Designing a minibinder against UPF0235 protein OA2633_10629

Our target is the UPF0235 protein OA2633_10629, from Alphaproteobacteria.

Target sequence: MKDGLRLFVRVQPRASRAGFDGARAGTDGRIRLAARVRAAPDKGAANTELCALTAKTLGVPKSTVSVIAGATQREKTLLVRSEESIQLLDAVTALLHDPGS

Starting binder: QLDEELEKLFQKKFSEIVAKYAKNAEEKKVMEKAGKIFMKLFELIYESISEEILEKMLKVFERYVKRELKKFKKKKKKKKQ

In silico complex, binder last:
């Protein structure tokens, strides 16, 4: 909790391009960032790529991003171990824009 | 589920910002779109939310709204030329 910001994501593996596609309701009705990774859905590869993608997109070091829940599931929780700064919240807000809006 | 008191505080502060900056129906529509994005942010990170983080979110929201209104006004000015 006080160790960083938790982000809820839903991951599509084996995508042709990595990236984020806004936010959508997940299977439980909670809002999740839609993330695409190129990696196969095997245990480590997709999670490693997801953390790297997230770090690059948010402008934080790769080592600050980890999967803390759902490691073997498509619906995952990331932890971003960074101060919850206005800059970080701005970067997360940018991911919530729907494409074409 | 969202904390009811935090949600009420967010909605109150959101309404105050809308009332402060939106001068007409077009600007209100811009702010409604911004509000939907910020409700998604609230729901995305709600398990991390504290009073301190909520204050930062509201500052981010106010800055975001001012930027979006500035962009909107620039677009209307360019269209007239």
């Amino acid at each position: 909790m006080k160790d960083g910001l938790r982000l809820f994501v839903r991951v599509q593996p084996r995508a042709s391009r990595a990236g984020f596609d806004g936010a959508r309701a997940g299977t439980d009705g909670r809002i999740r960032l839609a993330a695409r990774v190129r990696a196969a859905p095997d245990k480590g590869a997709a999670n490693t790529e997801l953390c790297a993608l997230t770090a690059k997109t948010l402008g934080v070091p790769k080592s600050t991003v980890s999967v803390i829940a759902g490691a073997t599931q498509r619906e995952k929780t990331l932890l971003v171990r960074s101060e919850e700064s206005i800059q970080l919240l701005d970067a997360v807000t940018a991911l919530l824009h729907d494409p074409g809006s | 589920q969202l904390d009811e008191e935090l949600e009420k505080l967010f909605q109150k502060k959101f309404s105050e910002i809308v009332a402060k900056y939106a001068k007409n129906a077009e600007e209100k529509k811009v702010m409604e779109k911004a509000g939907k994005i910020f409700m998604k942010l609230f729901e995305l990170i709600y398990e991390s939310i504290s009073e301190e983080i909520l204050e930062k979110m509201l500052k981010v929201f106010e800055r975001y709204v001012k930027r979006e209104l500035k962009k909107f006004k620039k677009k209307k000015k360019k269209k007239k030329q």

None of these binders has been made or tested, so every structure and outcome we discuss is a prediction.

We begin with three changes to the binder, Glu43Arg, Glu47Arg and Lys56Arg, and predicted affinity falls sharply. In the starting design, our first baseline, Glu43 rests against the target's Ile31, Glu47 forms a salt bridge with its Arg6, and Lys56 meets its Ile86 and the backbone of its Glu84. The variant cannot be placed reliably on the target. Arginine facing Arg6 could be repelled, but we cannot single out one change. We keep the baseline.

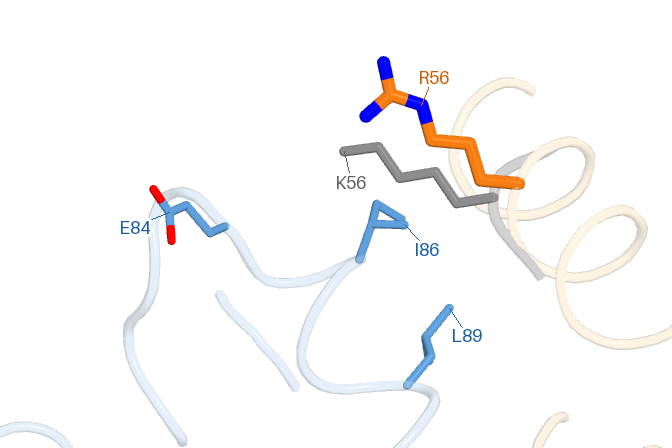
Lys56Arg near the target's Glu84, Ile86 and Leu89, with the old side chain gray, the new one orange and target residues blue. Throughout, dashed lines are the polar contacts of just the one model drawn; some don't hold up in repeat predictions, and the text doesn't count them.

Next comes Leu41Arg, which ranks far lower. Leu41, on the binder's second helix, lies against the target's Val92 and Leu96, and with arginine there no convincing complex emerges. This greasy patch probably has nothing to offer a charged group in return for the water it would lose. Leucine stays.

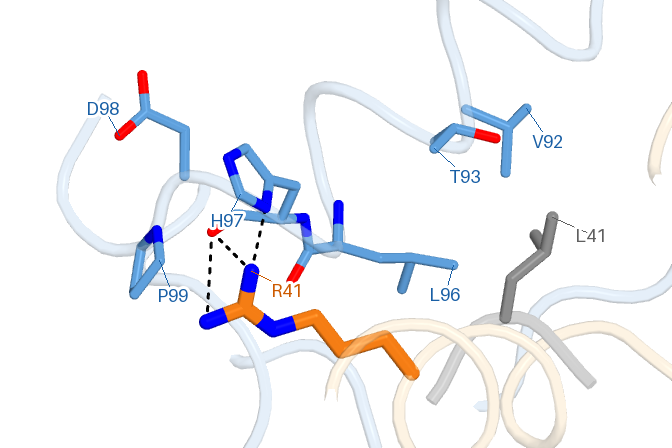
Leu41Arg beside the target's Val92, Thr93, Leu96 and His97.

With Met57Ala, on the third helix, computed binding goes down steeply. Met57 only grazes the target's Leu89, yet the alanine variant has no dependable binding position. So faint a contact hardly explains the loss; perhaps methionine also supports the binder's own fold. We leave it in place.

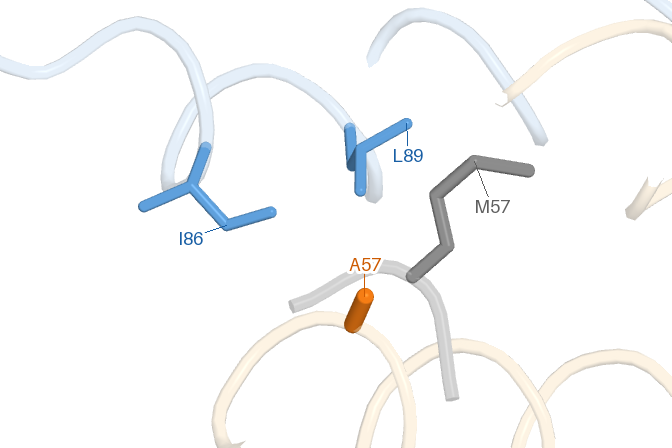
Met57Ala with the target's Ile86 and Leu89.

Phe38Met leaves the ranking about where it is. On the second helix, the phenylalanine ring leans on the target's Thr93, which the more flexible methionine merely brushes. Elsewhere, the binder's Arg63 gains contact with the target's Ile86, while its Glu47 loses the salt bridge to the target's Arg6. These differences may be minor or may cancel, and the baseline stands.

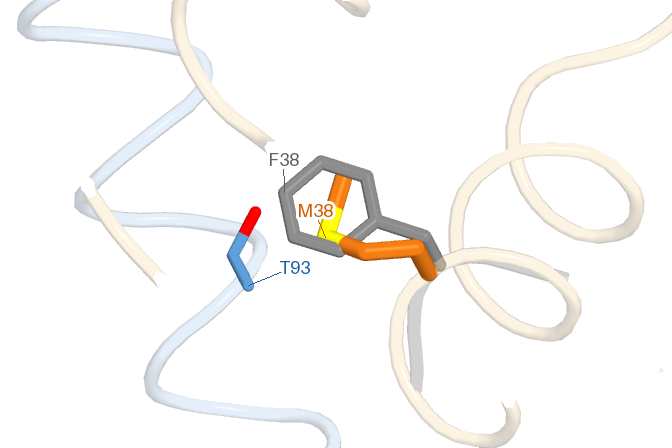
Phe38Met next to the target's Thr93.

Now take Tyr64Trp and Glu68Asp together, both on the third helix. Predicted affinity rises substantially. Tyr64 touches and hydrogen-bonds to the target's His97, whereas tryptophan spreads across the target's Thr93, Ala94 and His97 and hydrogen-bonds to its Asp90. Glu68 has no lasting partner, but the shorter aspartate sits against His97 and takes up a hydrogen bond with it. Some contacts go, including those to the target's Glu84, and the binder's Lys56 now bonds to the target's Ser85. Fuller coverage of the target's helix plausibly explains the gain, and both changes enter the baseline.

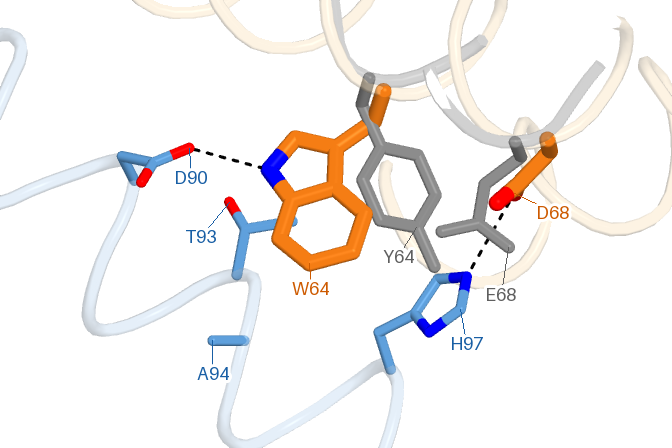
Tyr64Trp and Glu68Asp with the target's Asp90, Thr93, Ala94 and His97.

From there, Trp64Tyr with Asp68Ala is expected to give a much weaker binder. Tyrosine returns to the target's His97, giving up tryptophan's contacts with Asp90, Thr93 and Ala94, and alanine cannot replace the aspartate's hydrogen bond. The binder's Met57 and Val60 also come away from the target's Leu89. This supports Trp64 and Asp68 as a pair without telling us each one's share, and we keep both.

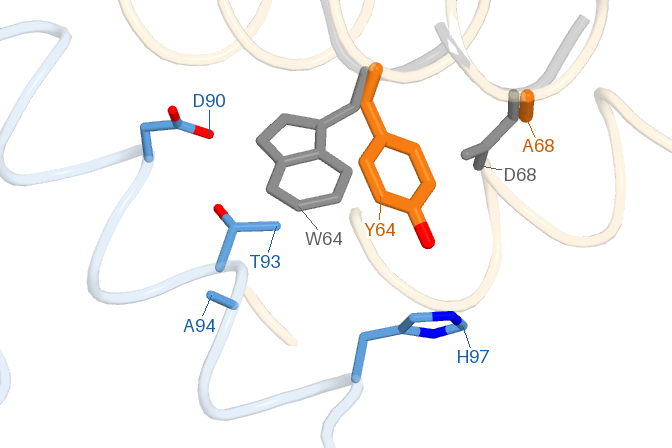
Trp64Tyr and Asp68Ala with the target's Asp90, Thr93, Ala94 and His97.

The next step combines Ser48Phe and Arg63Ile, and it ranks far worse. Ser48 nestles against the target's Leu5 and hydrogen-bonds to the backbone of its Arg6; phenylalanine holds neither contact. Arg63 has a salt bridge to the target's Asp90, while isoleucine just skims its Ile86. The whole binder shifts, possibly because a bulky ring cannot fit where serine approaches the strand. Neither change is retained.

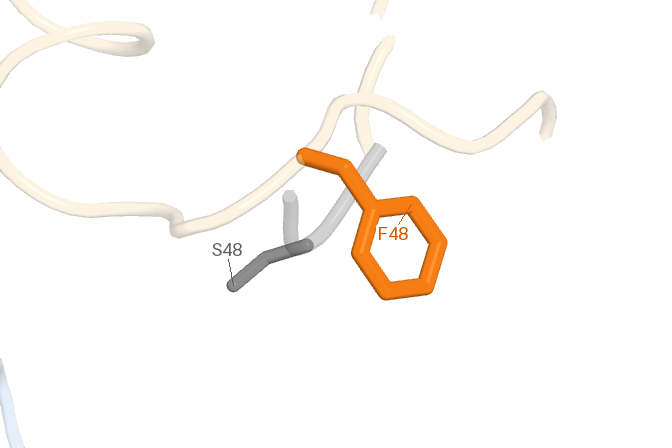
Ser48Phe, with the old binder laid onto the new pose and no target residue near enough to draw.

Tyr46Arg, on the second helix, ranks higher. The tyrosine makes only glancing contact with the target's Phe8, and arginine has no steady partner on the target. A hydrogen bond does appear between the binder's Glu52 and the backbone of the target's Met1. Arginine may suit an exposed position better, though the local contacts do not explain the gain. It joins the baseline.

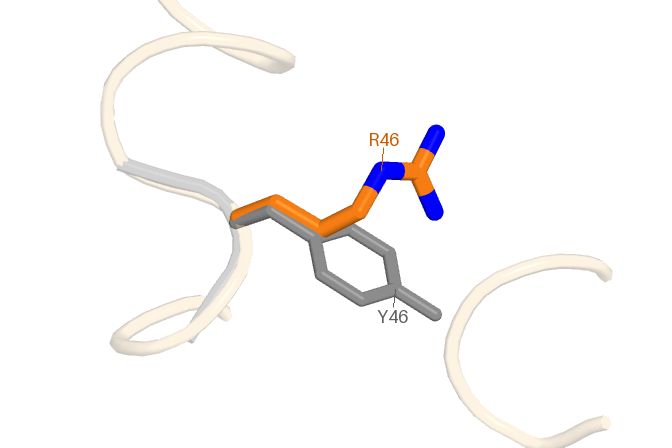
Tyr46Arg, with no target residue close enough to show.

When we make Lys56Glu, Val65Ala and Lys74Ala along the third helix, computed binding goes up. Glutamate does what lysine does, hydrogen-bonding to the target's Ser85 and lying against its Ile86. Positions 65 and 74 have no persistent target contact before or after, and the binder's Glu52 loses its new hydrogen bond. The contacts offer no clear reason; reduced positive charge or alanine's preference for helices might contribute. All three changes go forward.

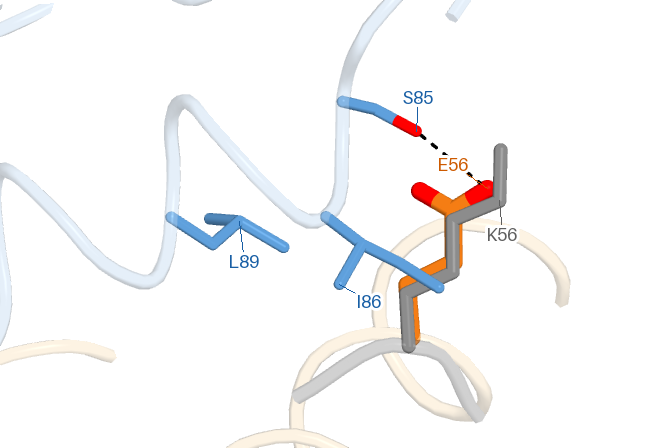
Lys56Glu beside the target's Ser85, Ile86 and Leu89.

With Glu47Gln, predicted affinity is essentially unchanged. Glutamine still lies against the target's Arg6 and Phe8, but loses the salt bridge and backbone hydrogen bond to Arg6, while the binder's Glu52 regains its bond to the target's Met1. The charge at position 47 therefore seems dispensable here. The baseline keeps glutamate.

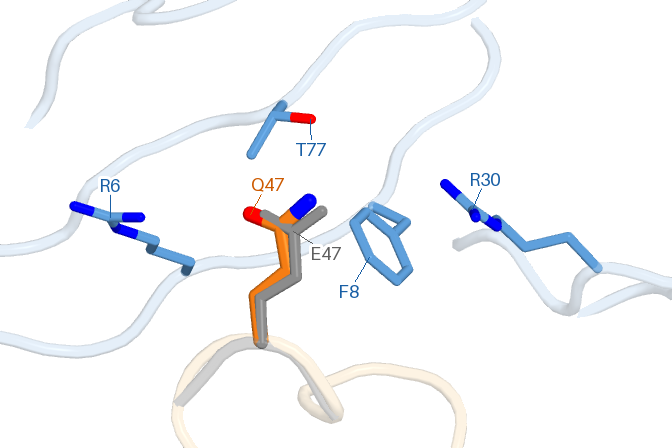
Glu47Gln among the target's Arg6, Phe8, Arg30 and Thr77.

Pairing Glu47Tyr with Met57Val sends computed binding far down. Tyrosine keeps contact with the target's Phe8 but lets go of Arg6 altogether, and the binder's Leu44 stops packing against Phe8. Valine still reaches the target's Leu89, as methionine does. The ring may disturb the fit along the strand, or the branched valine may suit the helix poorly. We discard both.

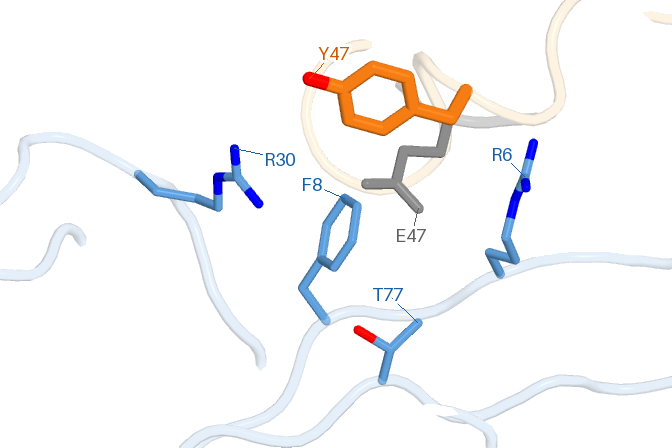
Glu47Tyr among the target's Arg6, Phe8, Arg30 and Thr77.

Ile45Pro ranks far below the baseline. Isoleucine makes a hydrophobic contact with the target's Leu5, and the proline variant finds no reliable placement. Proline lacks the backbone hydrogen that a helix needs, so it probably distorts the second helix as well as removing that contact. Isoleucine remains.

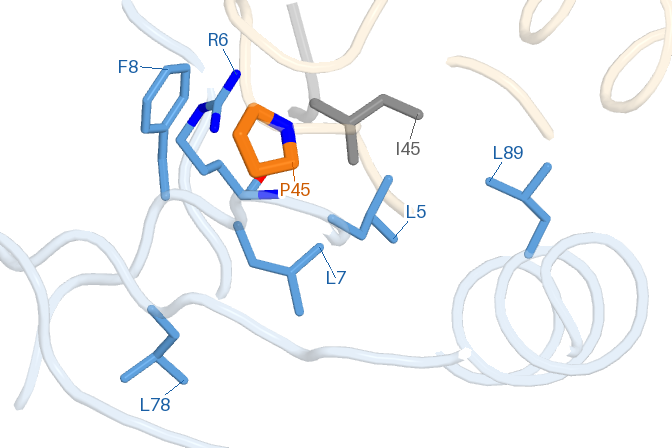
Ile45Pro laid onto the earlier design's pose, near the target's Leu5, Arg6, Leu7 and Phe8.

Next we combine Phe38Tyr, Ser48Leu and Asp68Gly, and expect a much weaker binder from the result. In the baseline, these positions meet the target at Thr93, at Leu5 and Arg6, and at His97, respectively; the variant's placement is too uncertain to read. Leucine and glycine both remove hydrogen-bonding side chains, and glycine tends to loosen helices. Enlarging Ser48 again accompanies a large loss, though again alongside other changes. None is kept.

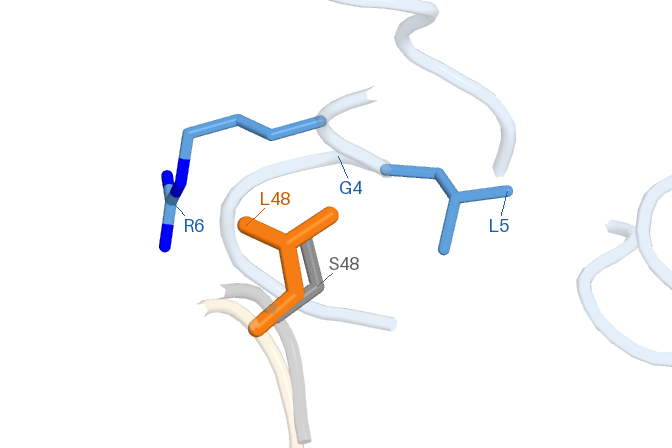
Ser48Leu laid onto the earlier design's pose, beside the target's Gly4, Leu5 and Arg6.

With Leu44Tyr, Glu47His and Trp64Thr, predicted affinity falls a long way. Tyrosine preserves much of leucine's packing, including the target's Leu7, Phe8, Leu33 and Leu96. Histidine retains only a backbone hydrogen bond to the target's Arg6, and threonine loses all of tryptophan's contacts on the target's helix. Losing that broad ring is a likely cause, although this step does not isolate it. The baseline holds.

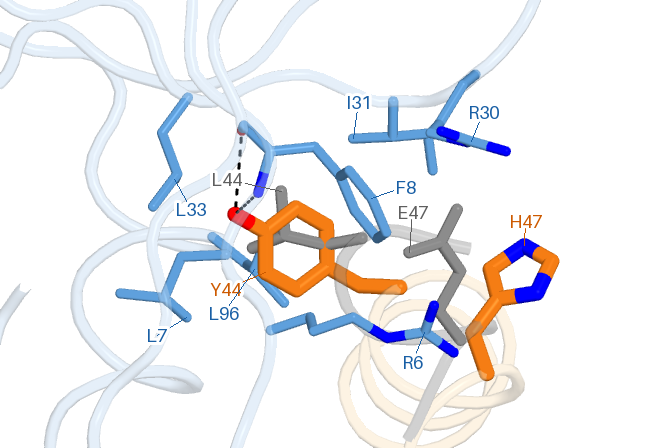
Leu44Tyr and Glu47His near the target's Arg6, Leu7, Phe8, Ile31, Leu33 and Leu96.

Leu41Ala, on its own, ranks much worse. Alanine touches the target's Val92 and Thr93 but no longer reaches its Leu96. Neighboring contacts rearrange too, with the binder's Leu44 leaving the target's Leu7 and Phe8 for Ile31 and Val92. Since both arginine and alanine fare badly, position 41 appears to need hydrophobic character and enough bulk. We keep leucine.

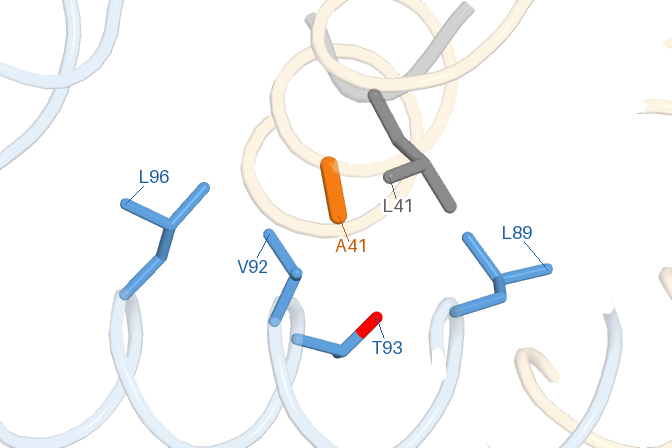
Leu41Ala with the target's Leu89, Val92, Thr93 and Leu96.

The Ala34Leu variant is expected to be a stronger binder. Alanine, on the second helix, has no regular contact with the target, while leucine just reaches the target's His97. The longer side chain may add a little cover at the edge of the interface, although so light a touch is an incomplete explanation. Leu34 becomes part of the baseline.

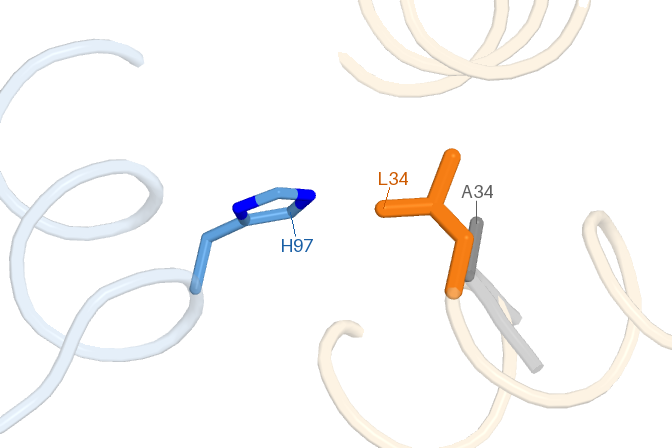
Ala34Leu near the target's His97.

With Ser50Thr, computed binding stays about level. This position lies in the loop between the second and third helices, where neither small polar side chain engages the target. The binder's Leu44 loses its backbone hydrogen bond to the target's Phe8, and Glu47 its packing against the target's Arg6, at no evident cost. Serine stays.

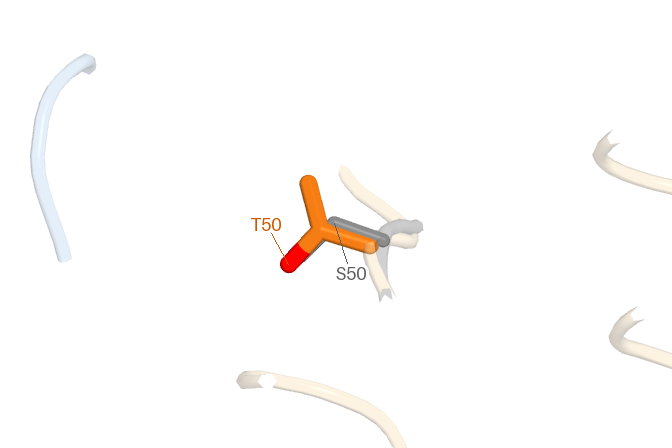
Ser50Thr, with no target residue within drawing range.

The best design overall therefore carries Ala34Leu, Tyr46Arg, Lys56Glu, Tyr64Trp, Val65Ala, Glu68Asp and Lys74Ala. It ranks far higher than the starting design, and its interface is predicted with confidence.

Final sequence: QLDEELEKLFQKKFSEIVAKYAKNAEEKKVMEKLGKIFMKLFELIRESISEEILEEMLKVFERWAKRDLKKFKAKKKKKKQ

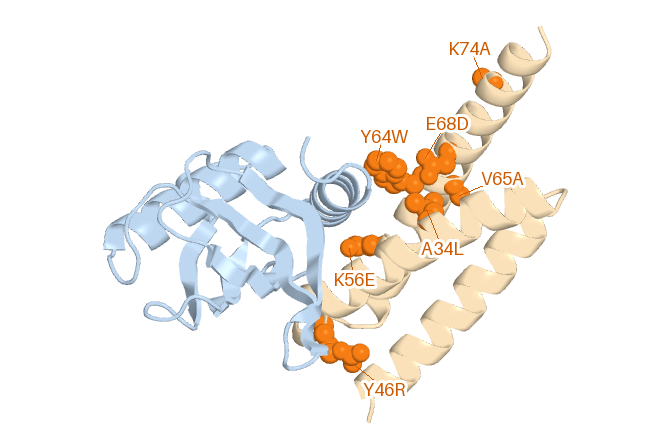
The whole final complex, with the target pale blue, the binder pale orange and side chains that differ from the start as orange spheres.

So what does this target want from a binder? The predictions favor two helices with a hydrophobic center. Leu41 covers the target's Val92 and Leu96, Leu44 spans its Leu7, Phe8, Leu33 and Leu96, and Ile45 meets its Leu5. The binder's Ile37, Phe38, Met57 and Val60 extend that surface along the target's helix. The largest predicted gain comes from pairing a broad, hydrogen-bonding ring at position 64 with a short acid at 68, which together engage the target's Asp90, Thr93, Ala94 and His97.

Around that center, the favored designs keep a small hydrogen-bonding residue at 48, glutamate or glutamine at 47 beside the target's Arg6, a polar partner for its Ser85 at 56, leucine at 34 and arginine at 46. The predictions argue against a charged or tiny side chain at 41, proline at 45 and alanine at 57. Less certainly, because those changes come in combinations, they also discourage bulk at 48, arginine or a ring at 47, and a smaller replacement for Trp64.